# Fitting a nanobody to a HEAT repeat protein

A tryptophan stood out on the helical face of this target, a HEAT repeat domain-containing protein from Sphingomonas. Its broad ring shared the site with a leucine and several valines, while charged and polar side chains lay nearby. The binder was a 114-residue nanobody, changed one replacement at a time.

Target sequence, possibly one domain of the protein: MMMARQKSIGASDLMAELQSDPEWVEQERQRREKHKASVDRLQQEMAPEKGPLMADLAEAGFHIESVWDFVNTSDSYPEAIPVLLKHLPLMTHPVLRQGIGRALAVAEAQGLAGPALLAELRREHDAETRWVFANTLTIVADRKDAEQLRAMLDDPRYEDVRERLHQALKNVS

Starting nanobody: QVQLVETGGGLVQPGGSLRLSCTASGFSFIFYKMTWYRQAPGKQRELVAVIRAMNGGTNYTDSVRGRFTISRDNTKNMVYLQMNSLKPEDTAVYYCNVDNYDSWGQGTQVTVSS

Predicted structure:
Amino acid sequence: MMMARQKSIGASDLMAELQSDPEWVEQERQRREKHKASVDRLQQEMAPEKGPLMADLAEAGFHIESVWDFVNTSDSYPEAIPVLLKHLPLMTHPVLRQGIGRALAVAEAQGLAGPALLAELRREHDAETRWVFANTLTIVADRKDAEQLRAMLDDPRYEDVRERLHQALKNVS
Amino acid sequence: QVQLVETGGGLVQPGGSLRLSCTASGFSFIFYKMTWYRQAPGKQRELVAVIRAMNGGTNYTDSVRGRFTISRDNTKNMVYLQMNSLKPEDTAVYYCNVDNYDSWGQGTQVTVSS
Repeated sequence: MMMARQKSIGASDLMAELQSDPEWVEQERQRREKHKASVDRLQQEMAPEKGPLMADLAEAGFHIESVWDFVNTSDSYPEAIPVLLKHLPLMTHPVLRQGIGRALAVAEAQGLAGPALLAELRREHDAETRWVFANTLTIVADRKDAEQLRAMLDDPRYEDVRERLHQALKNVS
Repeated sequence: QVQLVETGGGLVQPGGSLRLSCTASGFSFIFYKMTWYRQAPGKQRELVAVIRAMNGGTNYTDSVRGRFTISRDNTKNMVYLQMNSLKPEDTAVYYCNVDNYDSWGQGTQVTVSS
């Protein structure tokens, strides 16, 4: 609509101009394609370790493509929690460790997942994975985890996650 | 430390468009659902749009479906909300947030007025 470039443009003409921005439309298409490519690459990297996890989840009744399907659902999955806890220490790929850690951040894992997440946090070296475990503890820790949380707050090794661990302790106190 | 900064709000007439941006830092951006909320004066904060982790699937509250589009840019750690066909009832402060995080930014004001 080229005549919309006249001076004296009304609000409707300005809005039509904004709605017909082909540069923005193309940028959104490119962003979507780049995002999909990034996801596909991560899924390929995880493929060697996923098999036993997916098999155990299928036996528990969950037919999913990746642990991120748990992250993305609004449904509860209490029967998956023991399977996720079994596999968390077995994973080496940081995306899978983060995915399981994030999937455990649900109310039905409270009182169950704290000890495993604390153990994995103690041996985890990747800063982003450490943050995921500490953040999940704010959801799932309970009173029995308080002593270990206090000890970690005093330990310089956990400075990078101290704010999240402090919140977890506050939530259970 | 998670930081979320919303920008792009403003005054616009009914039928107009705005694009909101949210800059995110301090977490593994691609692994988290990102959400836009809004809060009008005297009302509860309500969910507007969500973009899922990893696969990028989207969902919207009914009052904005077909008019608003959420998207993300993982190379810039940004979330966008393209708002078209704006109505006076879209007037609110808009916030982005990361799933399962308990803090909010200042938001960005959108005002749709004749």

All structures and outcomes here came from a model's predictions, and none was measured. Numbering runs sequentially along each chain rather than following an antibody scheme.

That tryptophan was the target's W68. In the starting complex, the binder's F31 and M54 rested against it, while the binder's CDR3 reached the target's R102 and W131. Each trial was built on, and compared with, the best design so far, called the reference.

## Trial 1: D102Y

D102Y scored far below the reference. The binder's D102, in CDR3, had held no steady contact with the target, yet with tyrosine there the model could not place the nanobody confidently. The change traded a small acid for a bulky ring, but no lost contact accounted for the drop.

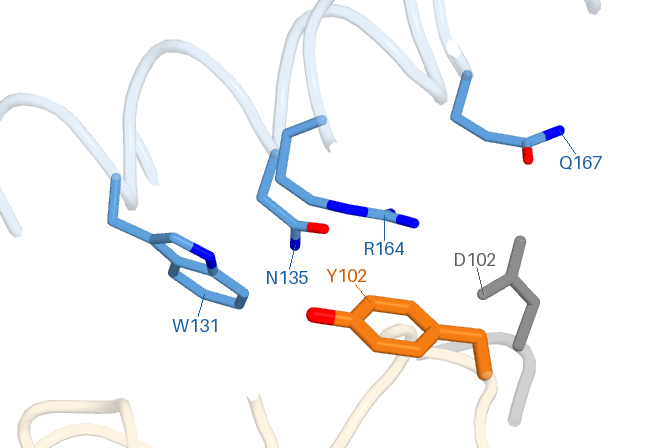
D102Y laid onto the earlier pose near target W131, N135, R164 and Q167, with the old side chain gray, the new one orange and target residues blue. Each close-up shows one of several predicted models, with close polar atoms joined by dashes; the discussion ignores those that don't recur across predictions.

## Trial 2: D99S

With D99S, the design scored about level with the reference. The binder's D99, also in CDR3, had formed a salt bridge with the target's R102. Serine gave that up and only grazed target V71 and N72, in a different pose. The new arrangement may have offset the loss, and aspartate was retained.

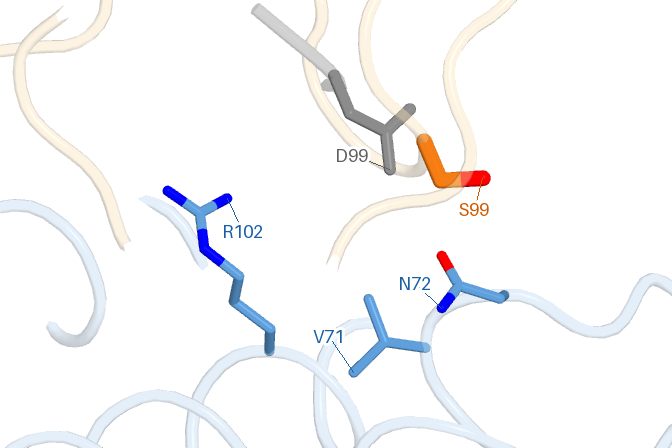
D99S with target V71, N72 and R102.

## Trial 3: N55L

N55L made the nanobody more likely to bind, by the model. In CDR2, asparagine had merely brushed the target's H35, V39 and N72, whereas leucine packed against target K36 and V39. A valine and the hydrocarbon stretch of a lysine offer a nonpolar surface, which probably suited leucine better than a polar amide. This design became the reference.

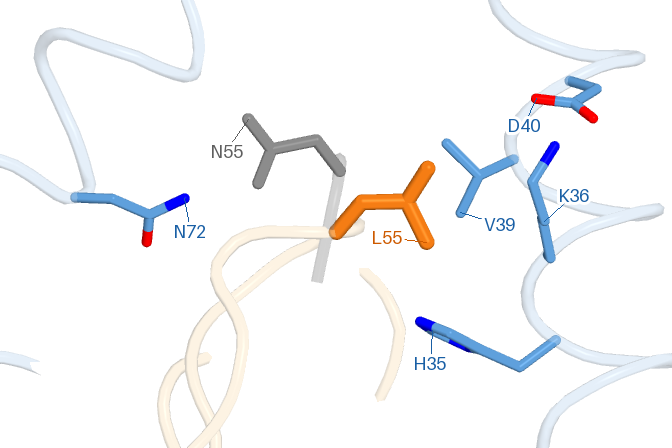
N55L with target H35, K36, V39, D40 and N72.

## Trial 4: A53S

A53S fell far below the new reference. The binder's A53, in CDR2, had rested on the target's W68 while its backbone hydrogen-bonded to target N72. Serine left the model without a reliable pose. It adds just one oxygen, so this spot may have had little room to spare, or no partner for a hydroxyl.

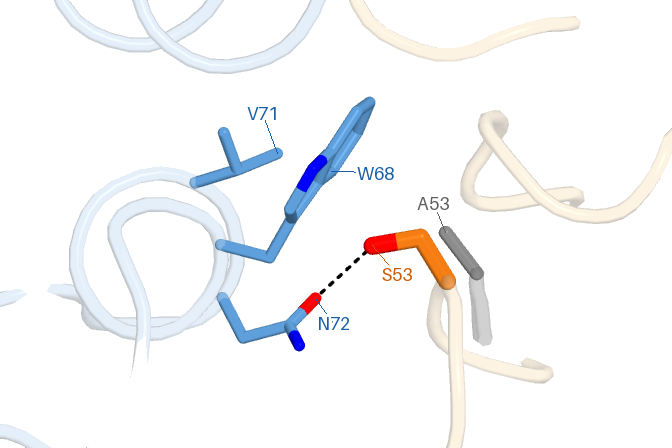
A53S with target W68, V71 and N72.

## Trial 5: L55Q

By the model, L55Q was much less likely to bind. The binder's leucine had lain against target K36 and V39, and with glutamine no dependable arrangement emerged. Like the original asparagine, glutamine ends in a polar amide, plausibly a poorer match for that surface.

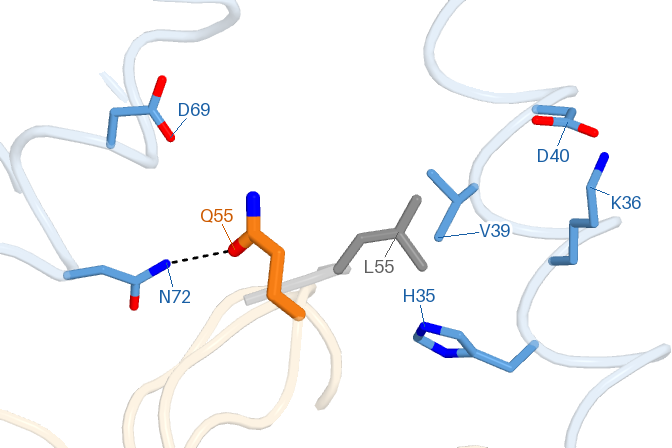
L55Q with target H35, K36, V39, D40, D69 and N72.

## Trial 6: D99T

The D99T design scored well below the reference. Threonine removed the charge behind the binder's salt bridge to target R102, and the pose became uncertain. Serine had lost the same bridge at little cost, though in an earlier reference, so charge alone was an incomplete explanation. Threonine's branched shape may have prevented a similar adjustment.

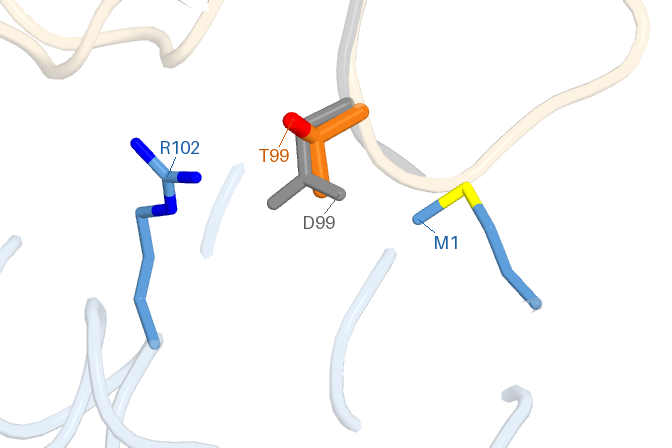
D99T laid onto the earlier pose, with target M1 and R102.

## Trial 7: G56R

G56R left the design far less likely to bind, by the model. The binder's G56 had made only glancing contact with target N72, and the arginine variant could not be positioned with confidence. Glycine allows backbone turns that other residues resist, so arginine may have strained or crowded CDR2.

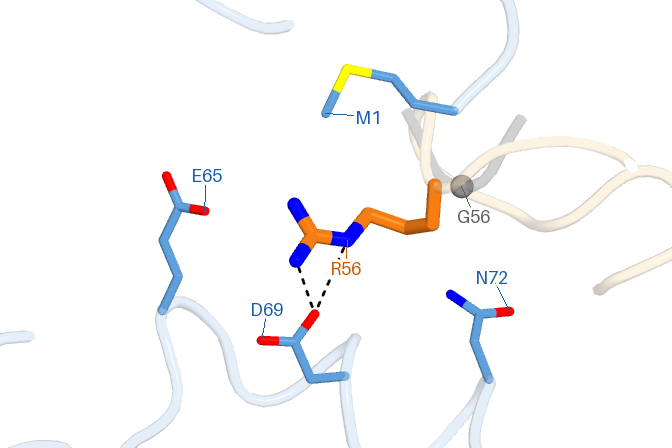
G56R with target M1, E65, D69 and N72.

## Trial 8: A53L

A53L scored far below the reference. In place of alanine's fit against target W68 and its backbone bond to target N72, the model found no convincing pose. Leucine is nonpolar, so this result and the serine one together suggested a limit on size at binder position 53.

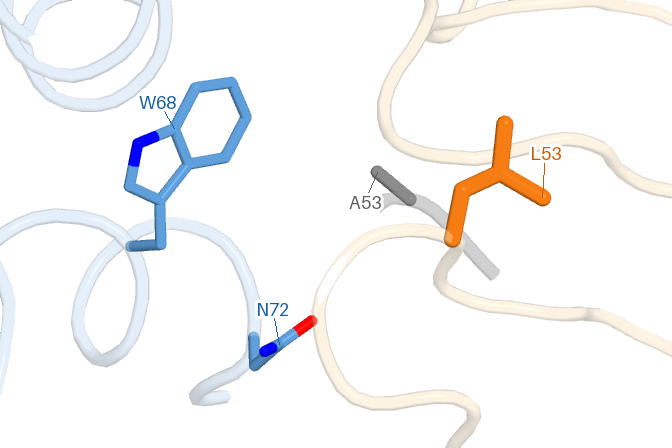
A53L with target W68 and N72.

## Trial 9: N100I

After N100I, the score dropped far below that of the reference. The binder's N100, in CDR3, had only skimmed target R102 and N135, yet isoleucine left the placement unresolved. Such light contacts did not explain the loss, although a branched, greasy residue may have disturbed the loop's shape.

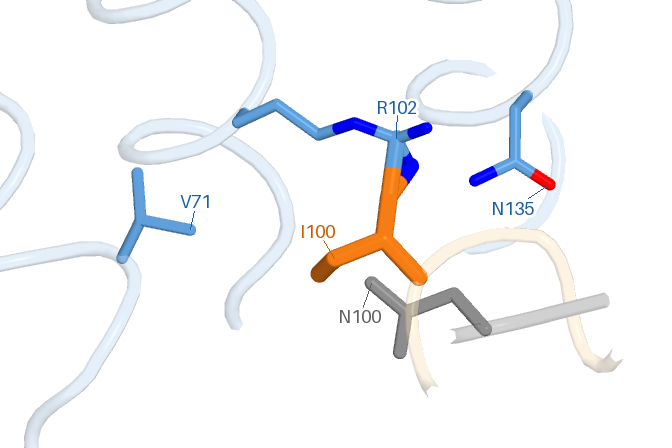
N100I with target V71, R102 and N135.

## Trial 10: Y101L

The model rated Y101L much less likely to bind. The binder's Y101, in CDR3, had packed against the target's W131, and the leucine variant yielded no trustworthy pose. In this design, a flat aromatic ring may have offered the tryptophan support that leucine could not.

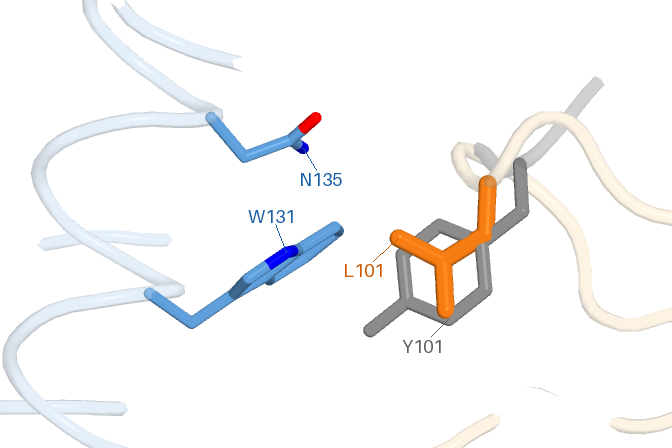
Y101L laid onto the earlier pose, with target W131 and N135.

## Trial 11: R52K

R52K scored above the reference. At this CDR2 position, arginine and lysine both packed against the target's N72, so the contacts did not explain the gain. Lysine keeps the positive charge with a smaller tip, which perhaps fitted more easily. It was carried forward alongside N55L.

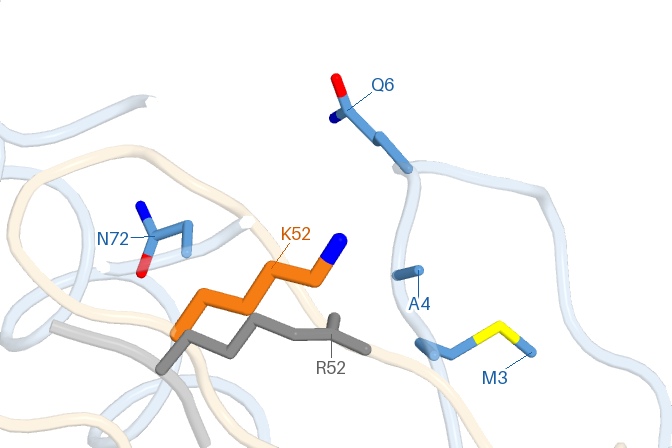
R52K with target M3, A4, Q6 and N72.

## Trial 12: Y32D

With Y32D, binding became far less likely, by the model. The binder's Y32, in CDR1, had leaned on both R102 and W131 of the target, and aspartate produced no settled pose. An acid might seem a natural partner for arginine, but this short one probably could not replace the ring's surface. It may also have been repelled by the target's E128.

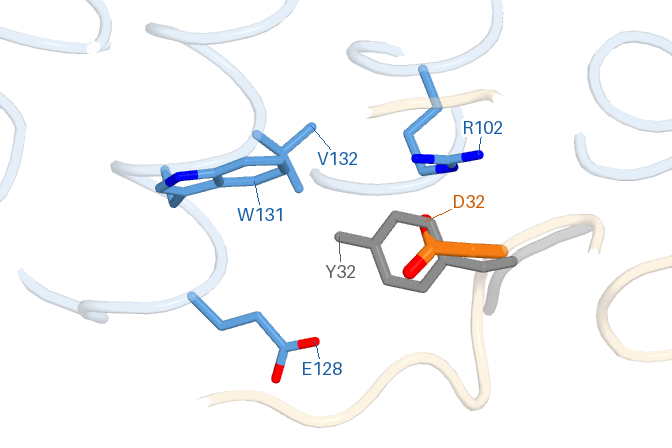
Y32D laid onto the earlier pose, with target R102, E128, W131 and V132.

## Trial 13: A53L

Tried with K52 now in the binder, A53L again scored far below the reference. Alanine had kept its contacts with target W68 and N72, and leucine once more left the model unsure of the complex. Changing the neighboring residue had apparently created no extra room.

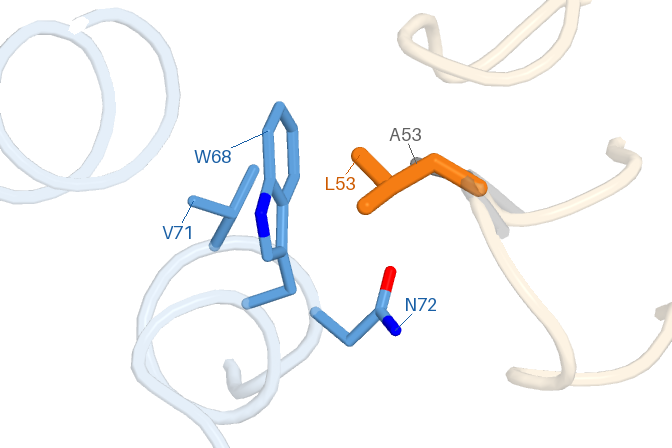
A53L with target W68, V71 and N72.

## Trial 14: L55R

L55R came in far below the reference. Arginine still touched target V39 and formed a salt bridge with target D40, but it gave up leucine's packing on target K36, and the pose shifted. The binder also lost packing between its M54 and target V39, its R72 and target H35, and its N84 and target Q19. The new bridge seemingly could not repay that disruption.

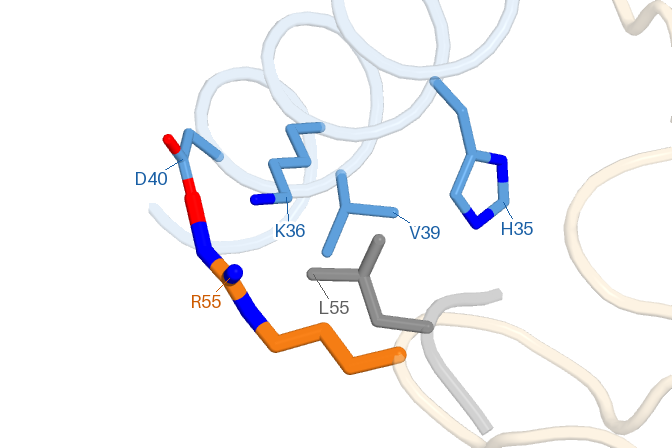
L55R with target H35, K36, V39 and D40.

## Trial 15: S28L

S28L was much less likely to bind, by the model. The binder's S28, in CDR1, had hydrogen-bonded to target E128 through both backbone and side chain. Leucine, which has no hydroxyl, scarcely reached that glutamate. The pose moved, binder I30 left target H35, and binder M54 lost its backbone bond to H35 and its packing on target V39. Serine had probably helped hold the whole nanobody in position.

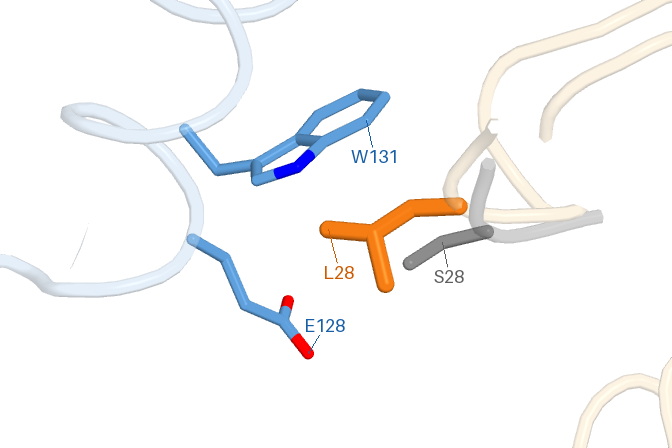
S28L with target E128 and W131, the old binder laid onto the new pose.

## Trial 16: Y101L

This time, Y101L scored about the same as the reference. The binder's tyrosine had packed on target W131 and R164. Leucine kept only the W131 contact, and binder A53 came off target W68. The reference had gained R52K since trial 10, so the ring's importance seemed to depend on the rest of the design. Tyrosine stayed.

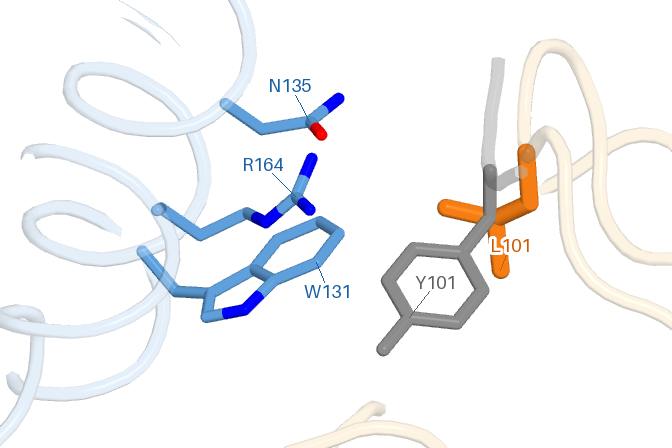
Y101L with target W131, N135 and R164.

## Trial 17: F31Q

By the model, F31Q was more likely to bind. The binder's F31, in CDR1, had packed on target L42, W68 and V95, with a backbone hydrogen bond to target R102. Glutamine kept the W68 contact and the backbone bond, and added side-chain hydrogen bonds to target Q98 and R102. It appeared to suit a boundary between nonpolar and polar surfaces.

Nearby, binder M54 gained packing on target L42, which position 31 had left. Binder I30 exchanged target H35 for S38, and binder Y32 lost target W131 but gained a hydrogen bond to target E128. F31Q joined the reference.

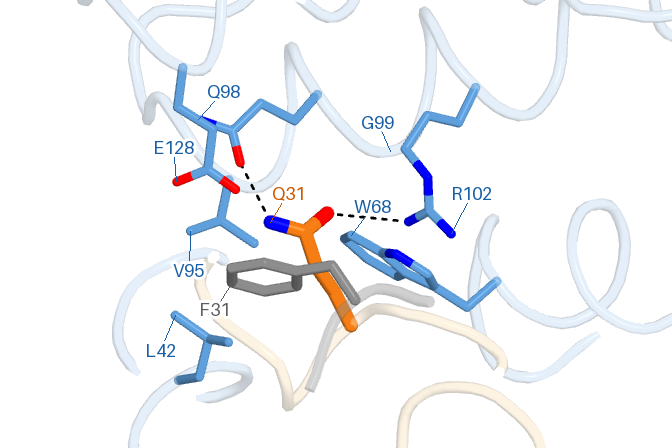
F31Q with target L42, W68, V95, Q98, G99, R102 and E128.

## Trial 18: L55F

L55F scored below the reference. Phenylalanine kept target V39 but traded target K36 for S66 and W68. In CDR1, binder S28 gained a hydrogen bond to target Q98, and binder Q31 gained one to the backbone of target V95. However, S28's backbone bond to target E128 gave way to packing, and binder I30 lost target S38 and V39. The larger ring may have pulled the loops into a poorer overall fit.

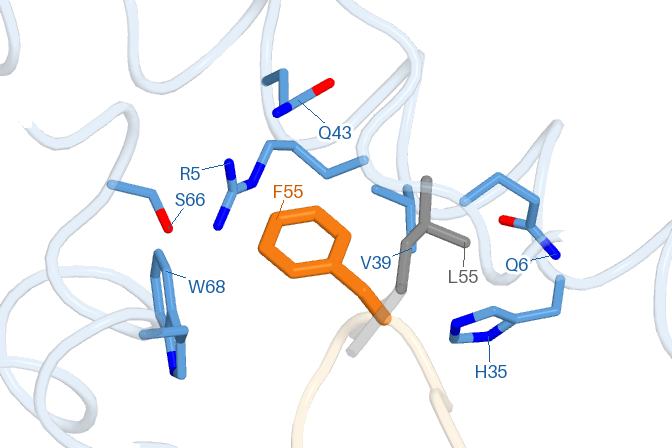
L55F with target R5, Q6, H35, V39, Q43, S66 and W68.

## The final design

The best design came from trial 17 and carried N55L, R52K and F31Q. It scored far above the starting nanobody, and its predicted interface was confident.

Final nanobody: QVQLVETGGGLVQPGGSLRLSCTASGFSFIQYKMTWYRQAPGKQRELVAVIKAMLGGTNYTDSVRGRFTISRDNTKNMVYLQMNSLKPEDTAVYYCNVDNYDSWGQGTQVTVSS

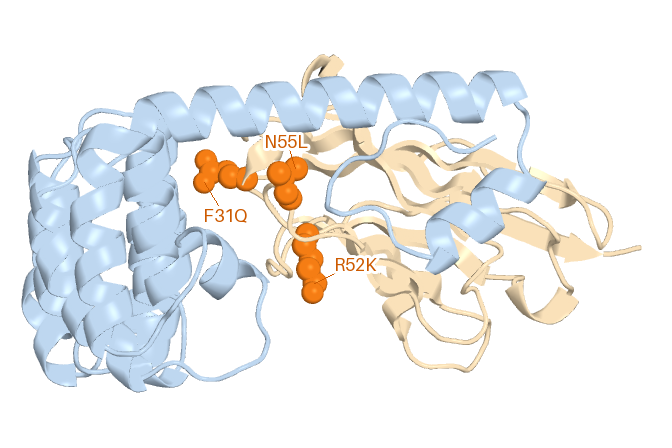
The whole final complex, with the target pale blue, the binder pale orange and side chains that differ from the start shown as orange spheres.

## What this target wants from a binder

The predictions favored nonpolar side chains of the right size around the target's V39, L42 and W68. Binder I30 and M54 covered much of that patch, alanine suited position 53, and leucine did better at 55 than either amide, arginine or phenylalanine. Lysine was preferred to arginine at 52, beside target N72.

Toward target Q98, R102 and E128, they favored hydrogen-bonding groups, supplied by binder S28, Q31 and Y32. In CDR3, binder D99 paired with target R102 and Y101 packed on target W131, though each could be replaced in one setting. Binder D102 ended in a salt bridge with target R164. The framework contributed too, including hydrogen bonds from binder Y60 to target D13, S71 to target E28 and N74 to target H35, but no trial tested these.

The changes to avoid, by the model, were enlarging binder A53, putting arginine at 55 or 56, placing leucine at 28 or threonine at 99, and trading the ring at 32 for an acid. Bulkier or greasier residues at binder positions 56, 100 and 102 also scored far below their references, even though the originals had made little contact at the time.